Engineer: How does a nanobody cover a surface where greasy side chains from helices and strands lie among charged ones? That is the problem at this site on a DUF4946 domain-containing protein from Pseudomonas aeruginosa.

The target sequence is: RASEASDVEQLGSRQLATKLGPGGEKEASIELLSLKMMEEESVEIDGQFQSVFDVVQSGYRKAGLGSRCTTPIRSNLGGLASLETHCRISQGNEVLLTQIVAMALGQRAMYSLVYTASPANSVVYRQSYLRTRASLVLR

The starting nanobody is: QVQLVESGGGLVRTGGSLRLSCAASGSNFEIFLAKWYRQAPGLQREWIATIFDFGRTKYASSVEGRFTGSRENEETVYLYLNNLEPEDTAVYYCEVWDGFFLRHYWGQGTQVTVSS

Co-folded model of the target and the binder:
Amino acid sequence: RASEASDVEQLGSRQLATKLGPGGEKEASIELLSLKMMEEESVEIDGQFQSVFDVVQSGYRKAGLGSRCTTPIRSNLGGLASLETHCRISQGNEVLLTQIVAMALGQRAMYSLVYTASPANSVVYRQSYLRTRASLVLR
Amino acid sequence: QVQLVESGGGLVRTGGSLRLSCAASGSNFEIFLAKWYRQAPGLQREWIATIFDFGRTKYASSVEGRFTGSRENEETVYLYLNNLEPEDTAVYYCEVWDGFFLRHYWGQGTQVTVSS
Repeated sequence: RASEASDVEQLGSRQLATKLGPGGEKEASIELLSLKMMEEESVEIDGQFQSVFDVVQSGYRKAGLGSRCTTPIRSNLGGLASLETHCRISQGNEVLLTQIVAMALGQRAMYSLVYTASPANSVVYRQSYLRTRASLVLR
Repeated sequence: QVQLVESGGGLVRTGGSLRLSCAASGSNFEIFLAKWYRQAPGLQREWIATIFDFGRTKYASSVEGRFTGSRENEETVYLYLNNLEPEDTAVYYCEVWDGFFLRHYWGQGTQVTVSS
């Protein structure tokens, strides 16, 4: 048994909103993740972004998927300075999903807002993501 | 704690059908992608199907047309096994990736036995 219980208890929260198409198929989702941080460990957003990014990329690779992402840009997430990247997730030559990943550091938590959509719906629901990103109140 | 449980296996006659289930139990969980595998005695584990969060499913050629994967909800996926043959006898496993940092989990397996 892995002794991950204490780390799991330090995990924050996950909130998810999903948009379904006429046939009940998922077209897009917006997910807010928070992870509790220890004060002495939260120094710089660039380093934390890279650490989380590497974990996520490893997950895609283990699942047999490719991921290509833009160089992160500075942005704002819920009133906090953030980094944001845009990714295309593929299997073989086929792009399956697009994602926008925004991450920010608060006083006691790391926050990540993730917009996922099929390629055909990426632009359609982007305004909902932008509205969510702007309307959150994070600290 | 997330537990992943396969079920729905059993003994069935050639030509029969079964529905396998892969369900995650726990809070704060959503299946982003699921894979089904099987392993017959003395053989290597064989990939069978991949079910994506957005409804796309891929199949190994050995089962395409006979097996159908589907997503029930955020915590459960199914594999429908149709027109079963004795060669389909195996322990069937699911492996799922959670949307939260793409963590993954592996089930204990469910036995499918197809008799003549």

Analyst: It has to bury nonpolar surface without stranding charges away from water. Every structure and binding effect discussed here is a prediction, and none is measured. Numbering runs sequentially along each chain, with no antibody scheme. Each candidate carries swaps in the binder and is compared with the incumbent, the best design so far.

Engineer: What do K58N in CDR2 and F101I in CDR3 do? The lysine rests against target Q91, the phenylalanine against target V52.

Analyst: The candidate ranks worse and has no reliable placement on the target, so its contacts cannot be read. Either swap could be responsible.

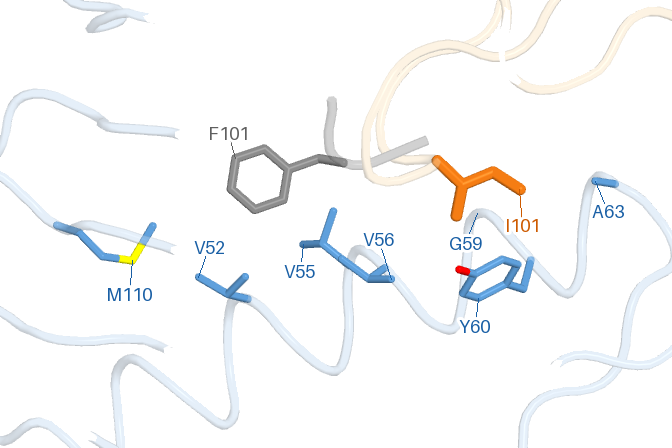
F101I laid onto the incumbent's pose, with the old side chain gray, the new one orange, and target residues including V52 and V56 blue. Each close-up shows one of several predicted models, with close polar atoms joined by dashes; the text goes by what most predictions agree on, which may be fewer bonds.

Engineer: And N28S, F100L and F101L? Binder N28 grazes target R14, while the CDR3 rings meet target L33 and V52, respectively.

Analyst: Computed binding goes down, and the pose is uncertain. Leucine keeps the hydrophobicity but lacks a broad, flat face, which may matter at either ring position.

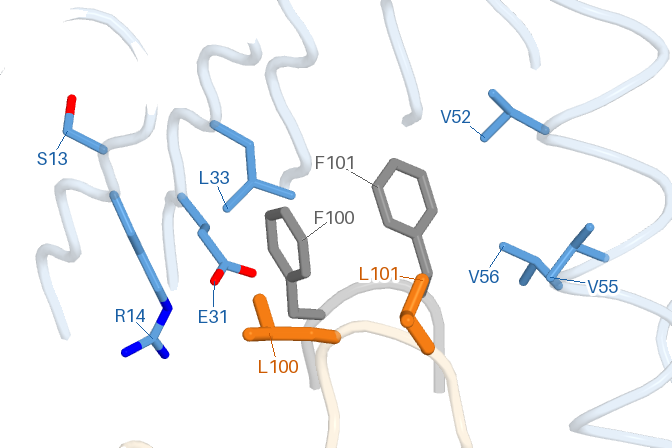
F100L and F101L near target R14, L33, V52 and V56.

Engineer: What about L102S alone? That CDR3 leucine lies on target V56, G59 and Y60, in a helix.

Analyst: The predicted effect is neutral, and the incumbent stays. Serine keeps no lasting contact. Binder F100 gains target M103, while target R14 loses its salt bridge to binder E30 and has binder R103's like charge nearby. The leucine looks dispensable here, perhaps because neighbouring packing compensates.

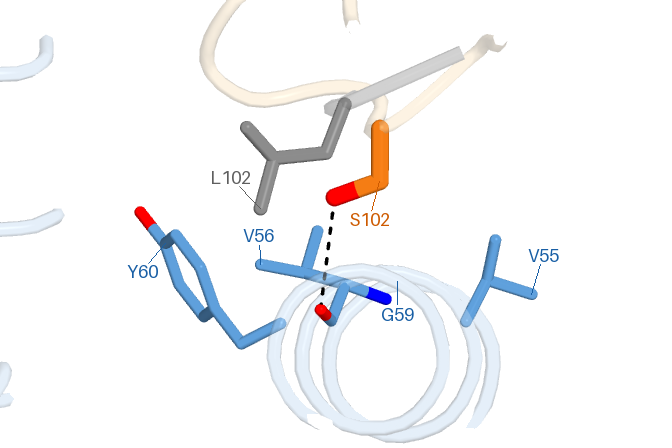
L102S beside target V55, V56, G59 and Y60.

Engineer: How do F29Y, K58I and F100I fare? Binder F29, in CDR1, brushes target R14; the other two contact target Q91 and L33.

Analyst: They bring a predicted loss, with no dependable bound geometry. Removing the ring at binder position 100 is one possible cause among three.

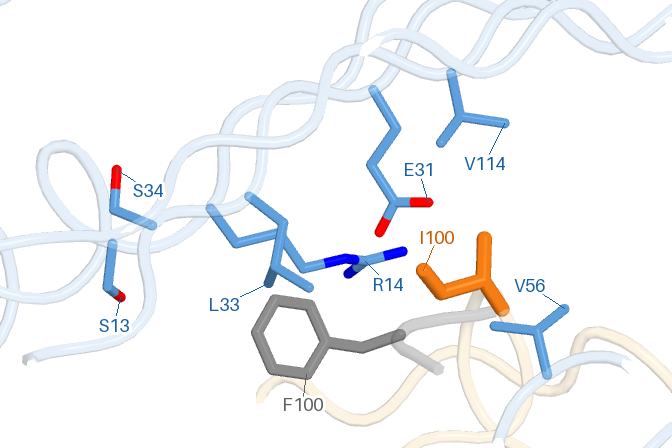
F100I with target R14, L33, V56 and V114.

Engineer: Take E30R with L33P, both in CDR1. The glutamate forms salt bridges with target R14 and K26 and sits near target E31. Binder L33 skims target A63 and L65.

Analyst: The predicted effect is strongly negative, and no trustworthy pose emerges. Arginine might be repelled by the glutamate's former partners, and proline might distort the loop, but the two effects cannot be separated.

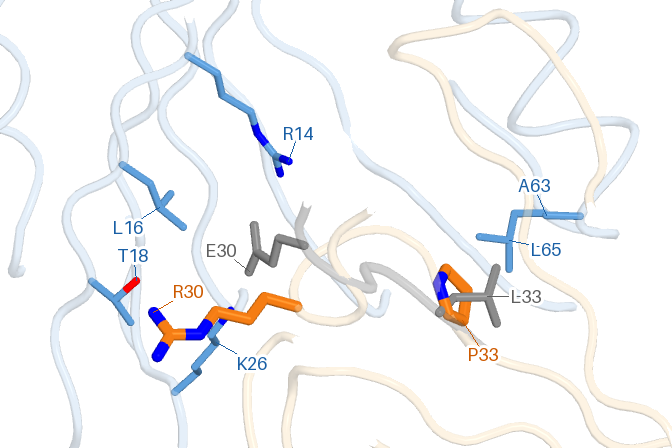
E30R and L33P laid onto the incumbent's pose, near target R14, K26, A63 and L65.

Engineer: What of W97H with F100L? The CDR3 tryptophan covers target K62 and A63, and the phenylalanine touches target L33.

Analyst: This candidate ranks worse, its placement unresolved. Both side chains shrink, so lost nonpolar coverage is a plausible reason.

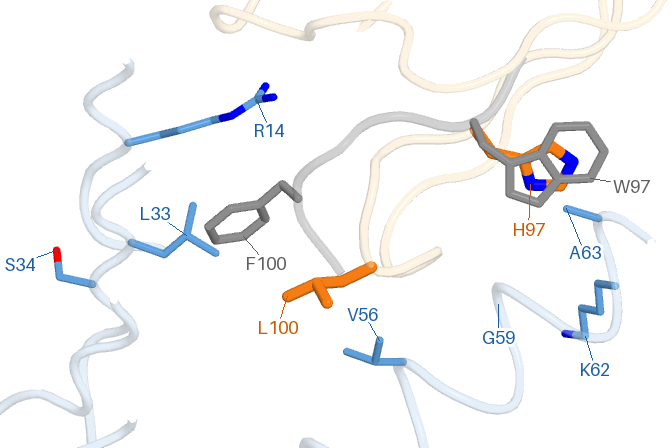
F100L and W97H with target L33, K62 and A63.

Engineer: Suppose the swaps are N28T, E30F and F100Y. The originals respectively graze target R14, pair with target R14 and K26, and lean on target L33.

Analyst: Computed binding is about level, so these are not kept. Threonine still grazes target R14, and tyrosine still meets target L33. Binder F30 lies against target R14 without the salt bridges, and binder K58 leaves target Q91. Those bridges seem replaceable, possibly because repulsion from target E31 goes with them.

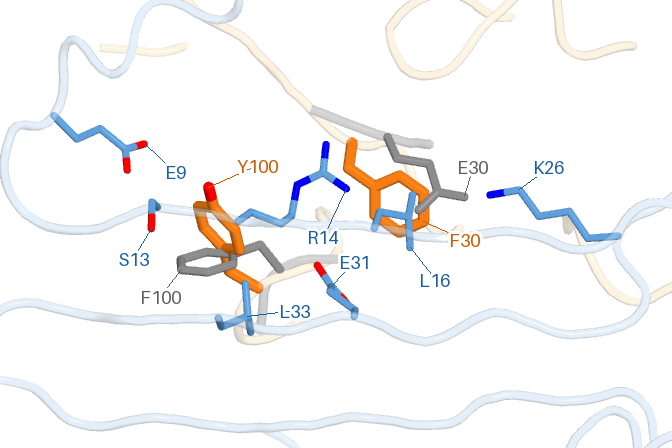
F100Y and E30F among target R14, K26, E31 and L33.

Engineer: And F29I with L102F? The first site lightly touches target R14; the second covers target V56, G59 and Y60.

Analyst: The predicted effect is negative, with no settled pose. A ring at binder position 102 could crowd the helix, or position 29 could miss its own.

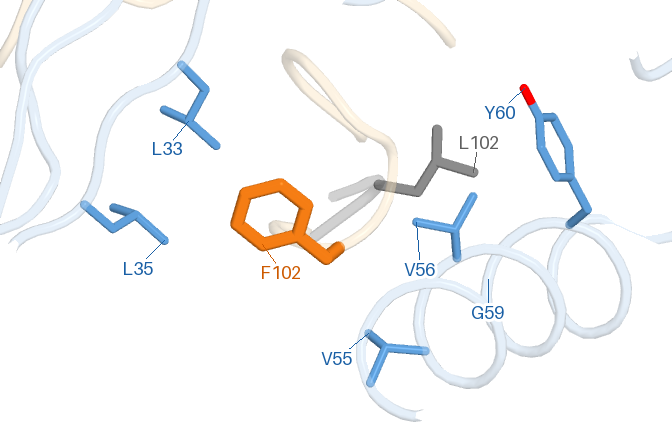
L102F near target V55, V56, G59 and Y60.

Engineer: What happens with E30Q, F52Y and W97M? The glutamate bridges to target R14 and K26, the CDR2 phenylalanine meets target L65 and L96, and the tryptophan meets target K62 and A63.

Analyst: Computed binding goes down. The geometry is too uncertain to say why, and the starting design remains the incumbent.

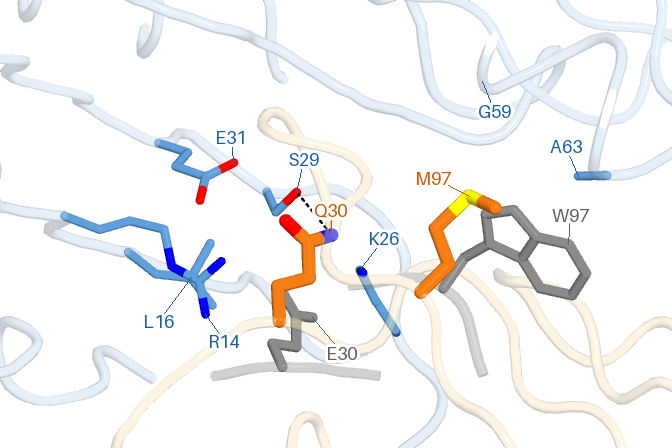
E30Q and W97M with target R14, K26, G59 and A63.

Engineer: Consider F52E, F54I and K58R, all in CDR2. Binder F52 contacts target L65 and L96; binder F54 spans target K26, E27, A28, L97 and T116; the lysine touches target Q91.

Analyst: There is a large predicted loss and no credible docked arrangement. Placing a charge against leucines is probably costly, as may be removing a ring with such wide reach.

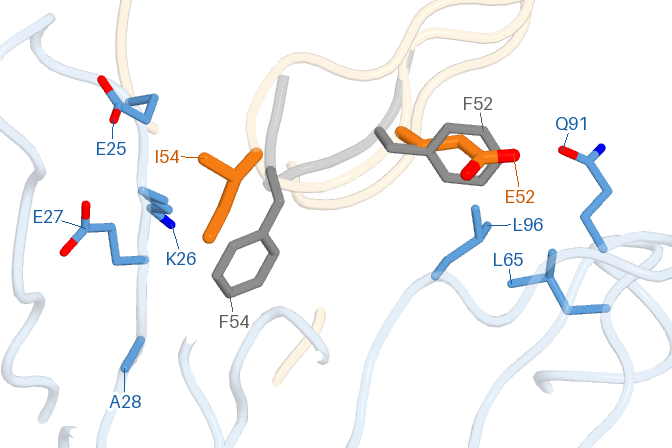
F54I and F52E laid onto the incumbent's pose, near target K26, A28, L65 and L96.

Engineer: What about F52I alone, replacing that ring on target L65 and L96?

Analyst: The modelled interface improves, and this becomes the incumbent. Isoleucine settles against target L96 and L97 as the pose shifts, and binder F101 gains target G59, Y60 and A63. Binder E30, F32 and F54 lose target K26, Y60 and L97, respectively. A smaller side chain that stays nonpolar may let the nanobody seat itself better.

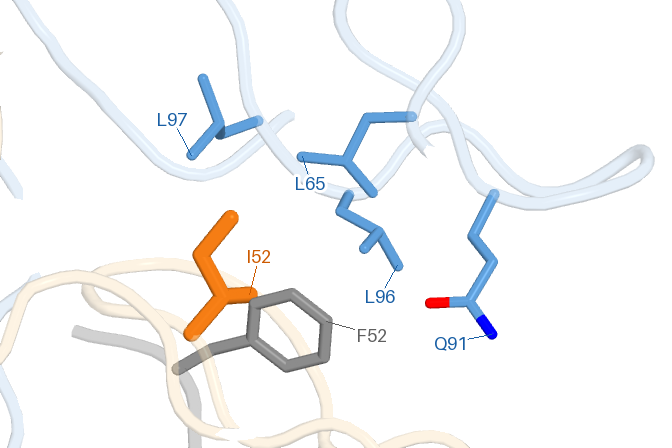
F52I with target L65, Q91, L96 and L97.

Engineer: From there, how do L33I and R56I do? Binder L33 now rests on target L65, and binder R56, in CDR2, forms a salt bridge with target E94.

Analyst: Computed binding goes up sharply, and both swaps are kept. The pose shifts again. Binder I33 fits against target Y60, A63 and L65, and binder I56 against target L96 and L97. Binder F32 and F54 recover their lost partners, and binder I52 trades target L96 for L65, although contacts with target Q91 and G59 from binder K58 and F101 lapse. More continuous hydrophobic packing probably outweighs the salt bridge, but the credit belongs to the pair.

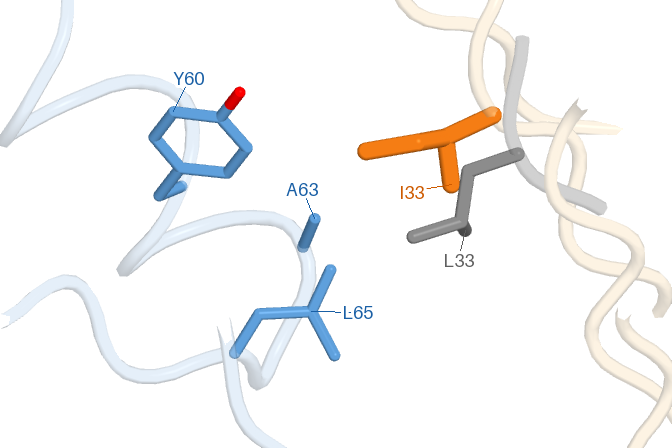
L33I beside target Y60, A63 and L65.

Engineer: What follows from E30G, W97F and R103L? The glutamate pairs with target R14. The tryptophan covers target G59, K62 and A63, hydrogen-bonding to that glycine's backbone. The CDR3 arginine has no persistent partner.

Analyst: A predicted gain, so all three join the incumbent. Binder F97 retains target K62 and A63, binder G30 only brushes target R14, and binder L103 stays unengaged. Binder F29 now lies against target R14 and L33, with a backbone hydrogen bond to the arginine, while binder F100 and H104 release target R14 and K62. Glycine may free CDR1 to rearrange, though no swap is isolated.

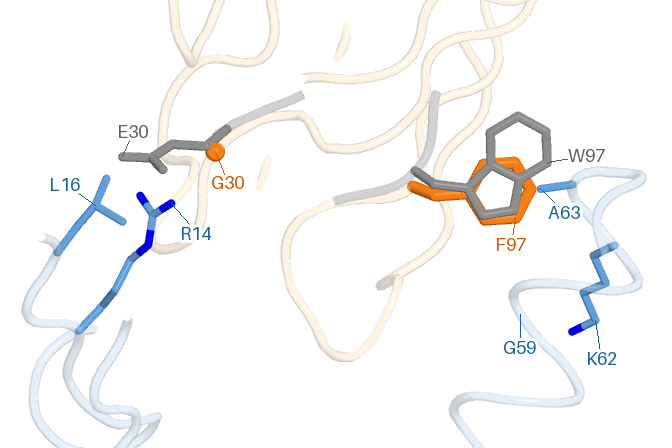
W97F and E30G with target R14, G59, K62 and A63.

Engineer: And F29W, F54Y and F101Y? Binder F29 holds target R14 and L33. Binder F54 spans target K26, E27, A28, L97, T116 and A117, and binder F101 meets target L33, L35, V52 and M110.

Analyst: The modelled interface deteriorates badly. In a shifted pose, binder W29 leaves its partners for target S3, and binder Y101 keeps only target L35 and V52. Binder F32 and I52 also lose packing. Hydrogen bonds appear from binder Y54 to target S29 and from binder G30 to target K26, but apparently cannot repay the disturbed nonpolar fit.

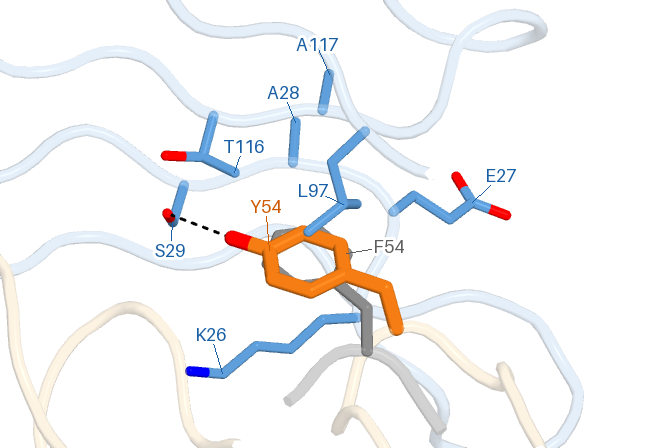
F54Y among target K26, E27, A28, S29, L97 and T116.

Engineer: What does I52Y do? In the incumbent, that isoleucine touches target L65.

Analyst: It ranks far worse. Tyrosine reaches target L65 and L96 and hydrogen-bonds to target Q91, and binder E74 gains a salt bridge with target K26. Yet binder I33 loses target Y60, A63 and L65. The bulkier ring probably props that patch apart, consistent with isoleucine also outranking phenylalanine here.

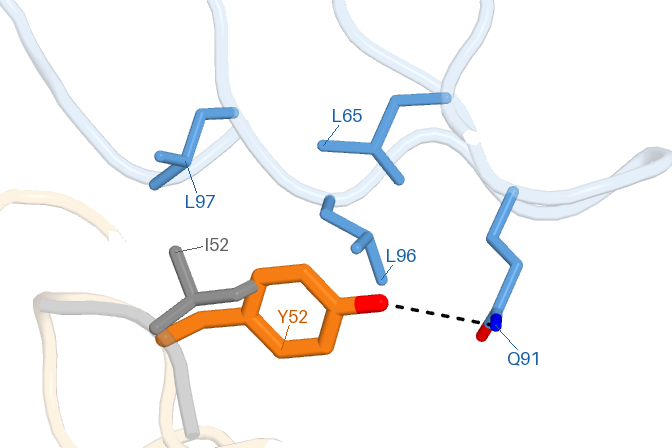
I52Y with target L65, Q91, L96 and L97.

Engineer: How about F97I, where the ring lies over target K62 and A63?

Analyst: The predicted effect is negative. Isoleucine only skims target A63, and binder I33 again loses its partners, despite added contacts for binder F100 and F101. A branched side chain seems to lack the ring's reach across this helix.

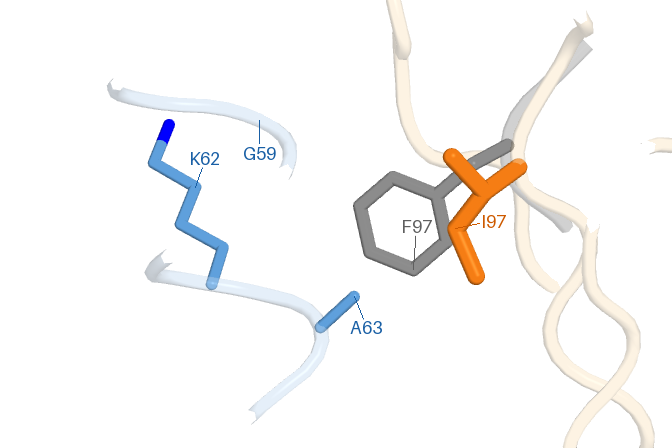
F97I beside target G59, K62 and A63.

Engineer: Which design comes out best overall?

Analyst: The one carrying E30G, L33I, F52I, R56I, W97F and R103L. It ranks far better than the start, and its interface is confidently predicted.

Its sequence is: QVQLVESGGGLVRTGGSLRLSCAASGSNFGIFIAKWYRQAPGLQREWIATIIDFGITKYASSVEGRFTGSRENEETVYLYLNNLEPEDTAVYYCEVFDGFFLLHYWGQGTQVTVSS

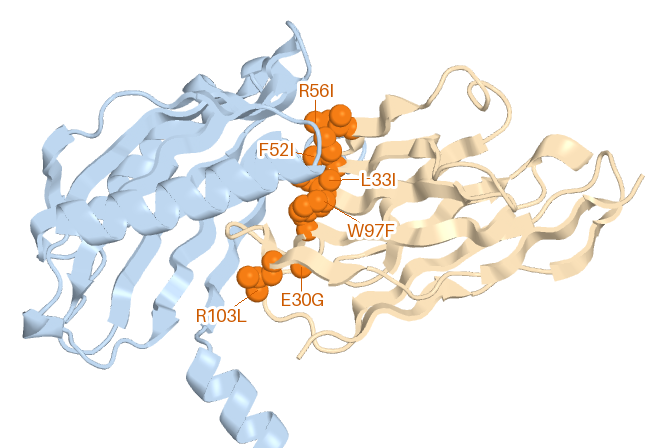
The whole final complex, with the target pale blue, the binder pale orange, and side chains that differ from the start as orange spheres.

Engineer: So what does this target want from a binder?

Analyst: The predictions favor compact hydrophobic side chains, here isoleucines, at binder positions 33, 52 and 56, against target Y60, A63, L65, L96 and L97. Around them they favor phenylalanines: binder 97 over target K62 and A63, binder 54 along target K26 to A28, binder 29 by target R14, and binder 100 and 101 around target L33. Of those rings, only 97 is tested alone, and tyrosine appears tolerable at 100.

Binder F32 on target Y60, binder K35 hydrogen-bonding to the target A63 backbone, and binder D53 pairing with target K26 also feature, though none is varied. Binder position 30 needs no charge, and 102 accepts serine in the starting design.

The predictions argue against a bulky ring at binder 52 and isoleucine at 97. More tentatively, they disfavor a charge at 52, proline at 33, and aliphatic replacements at 54, 100 or 101. They favor preserving the nonpolar fit over adding hydrogen bonds at its expense.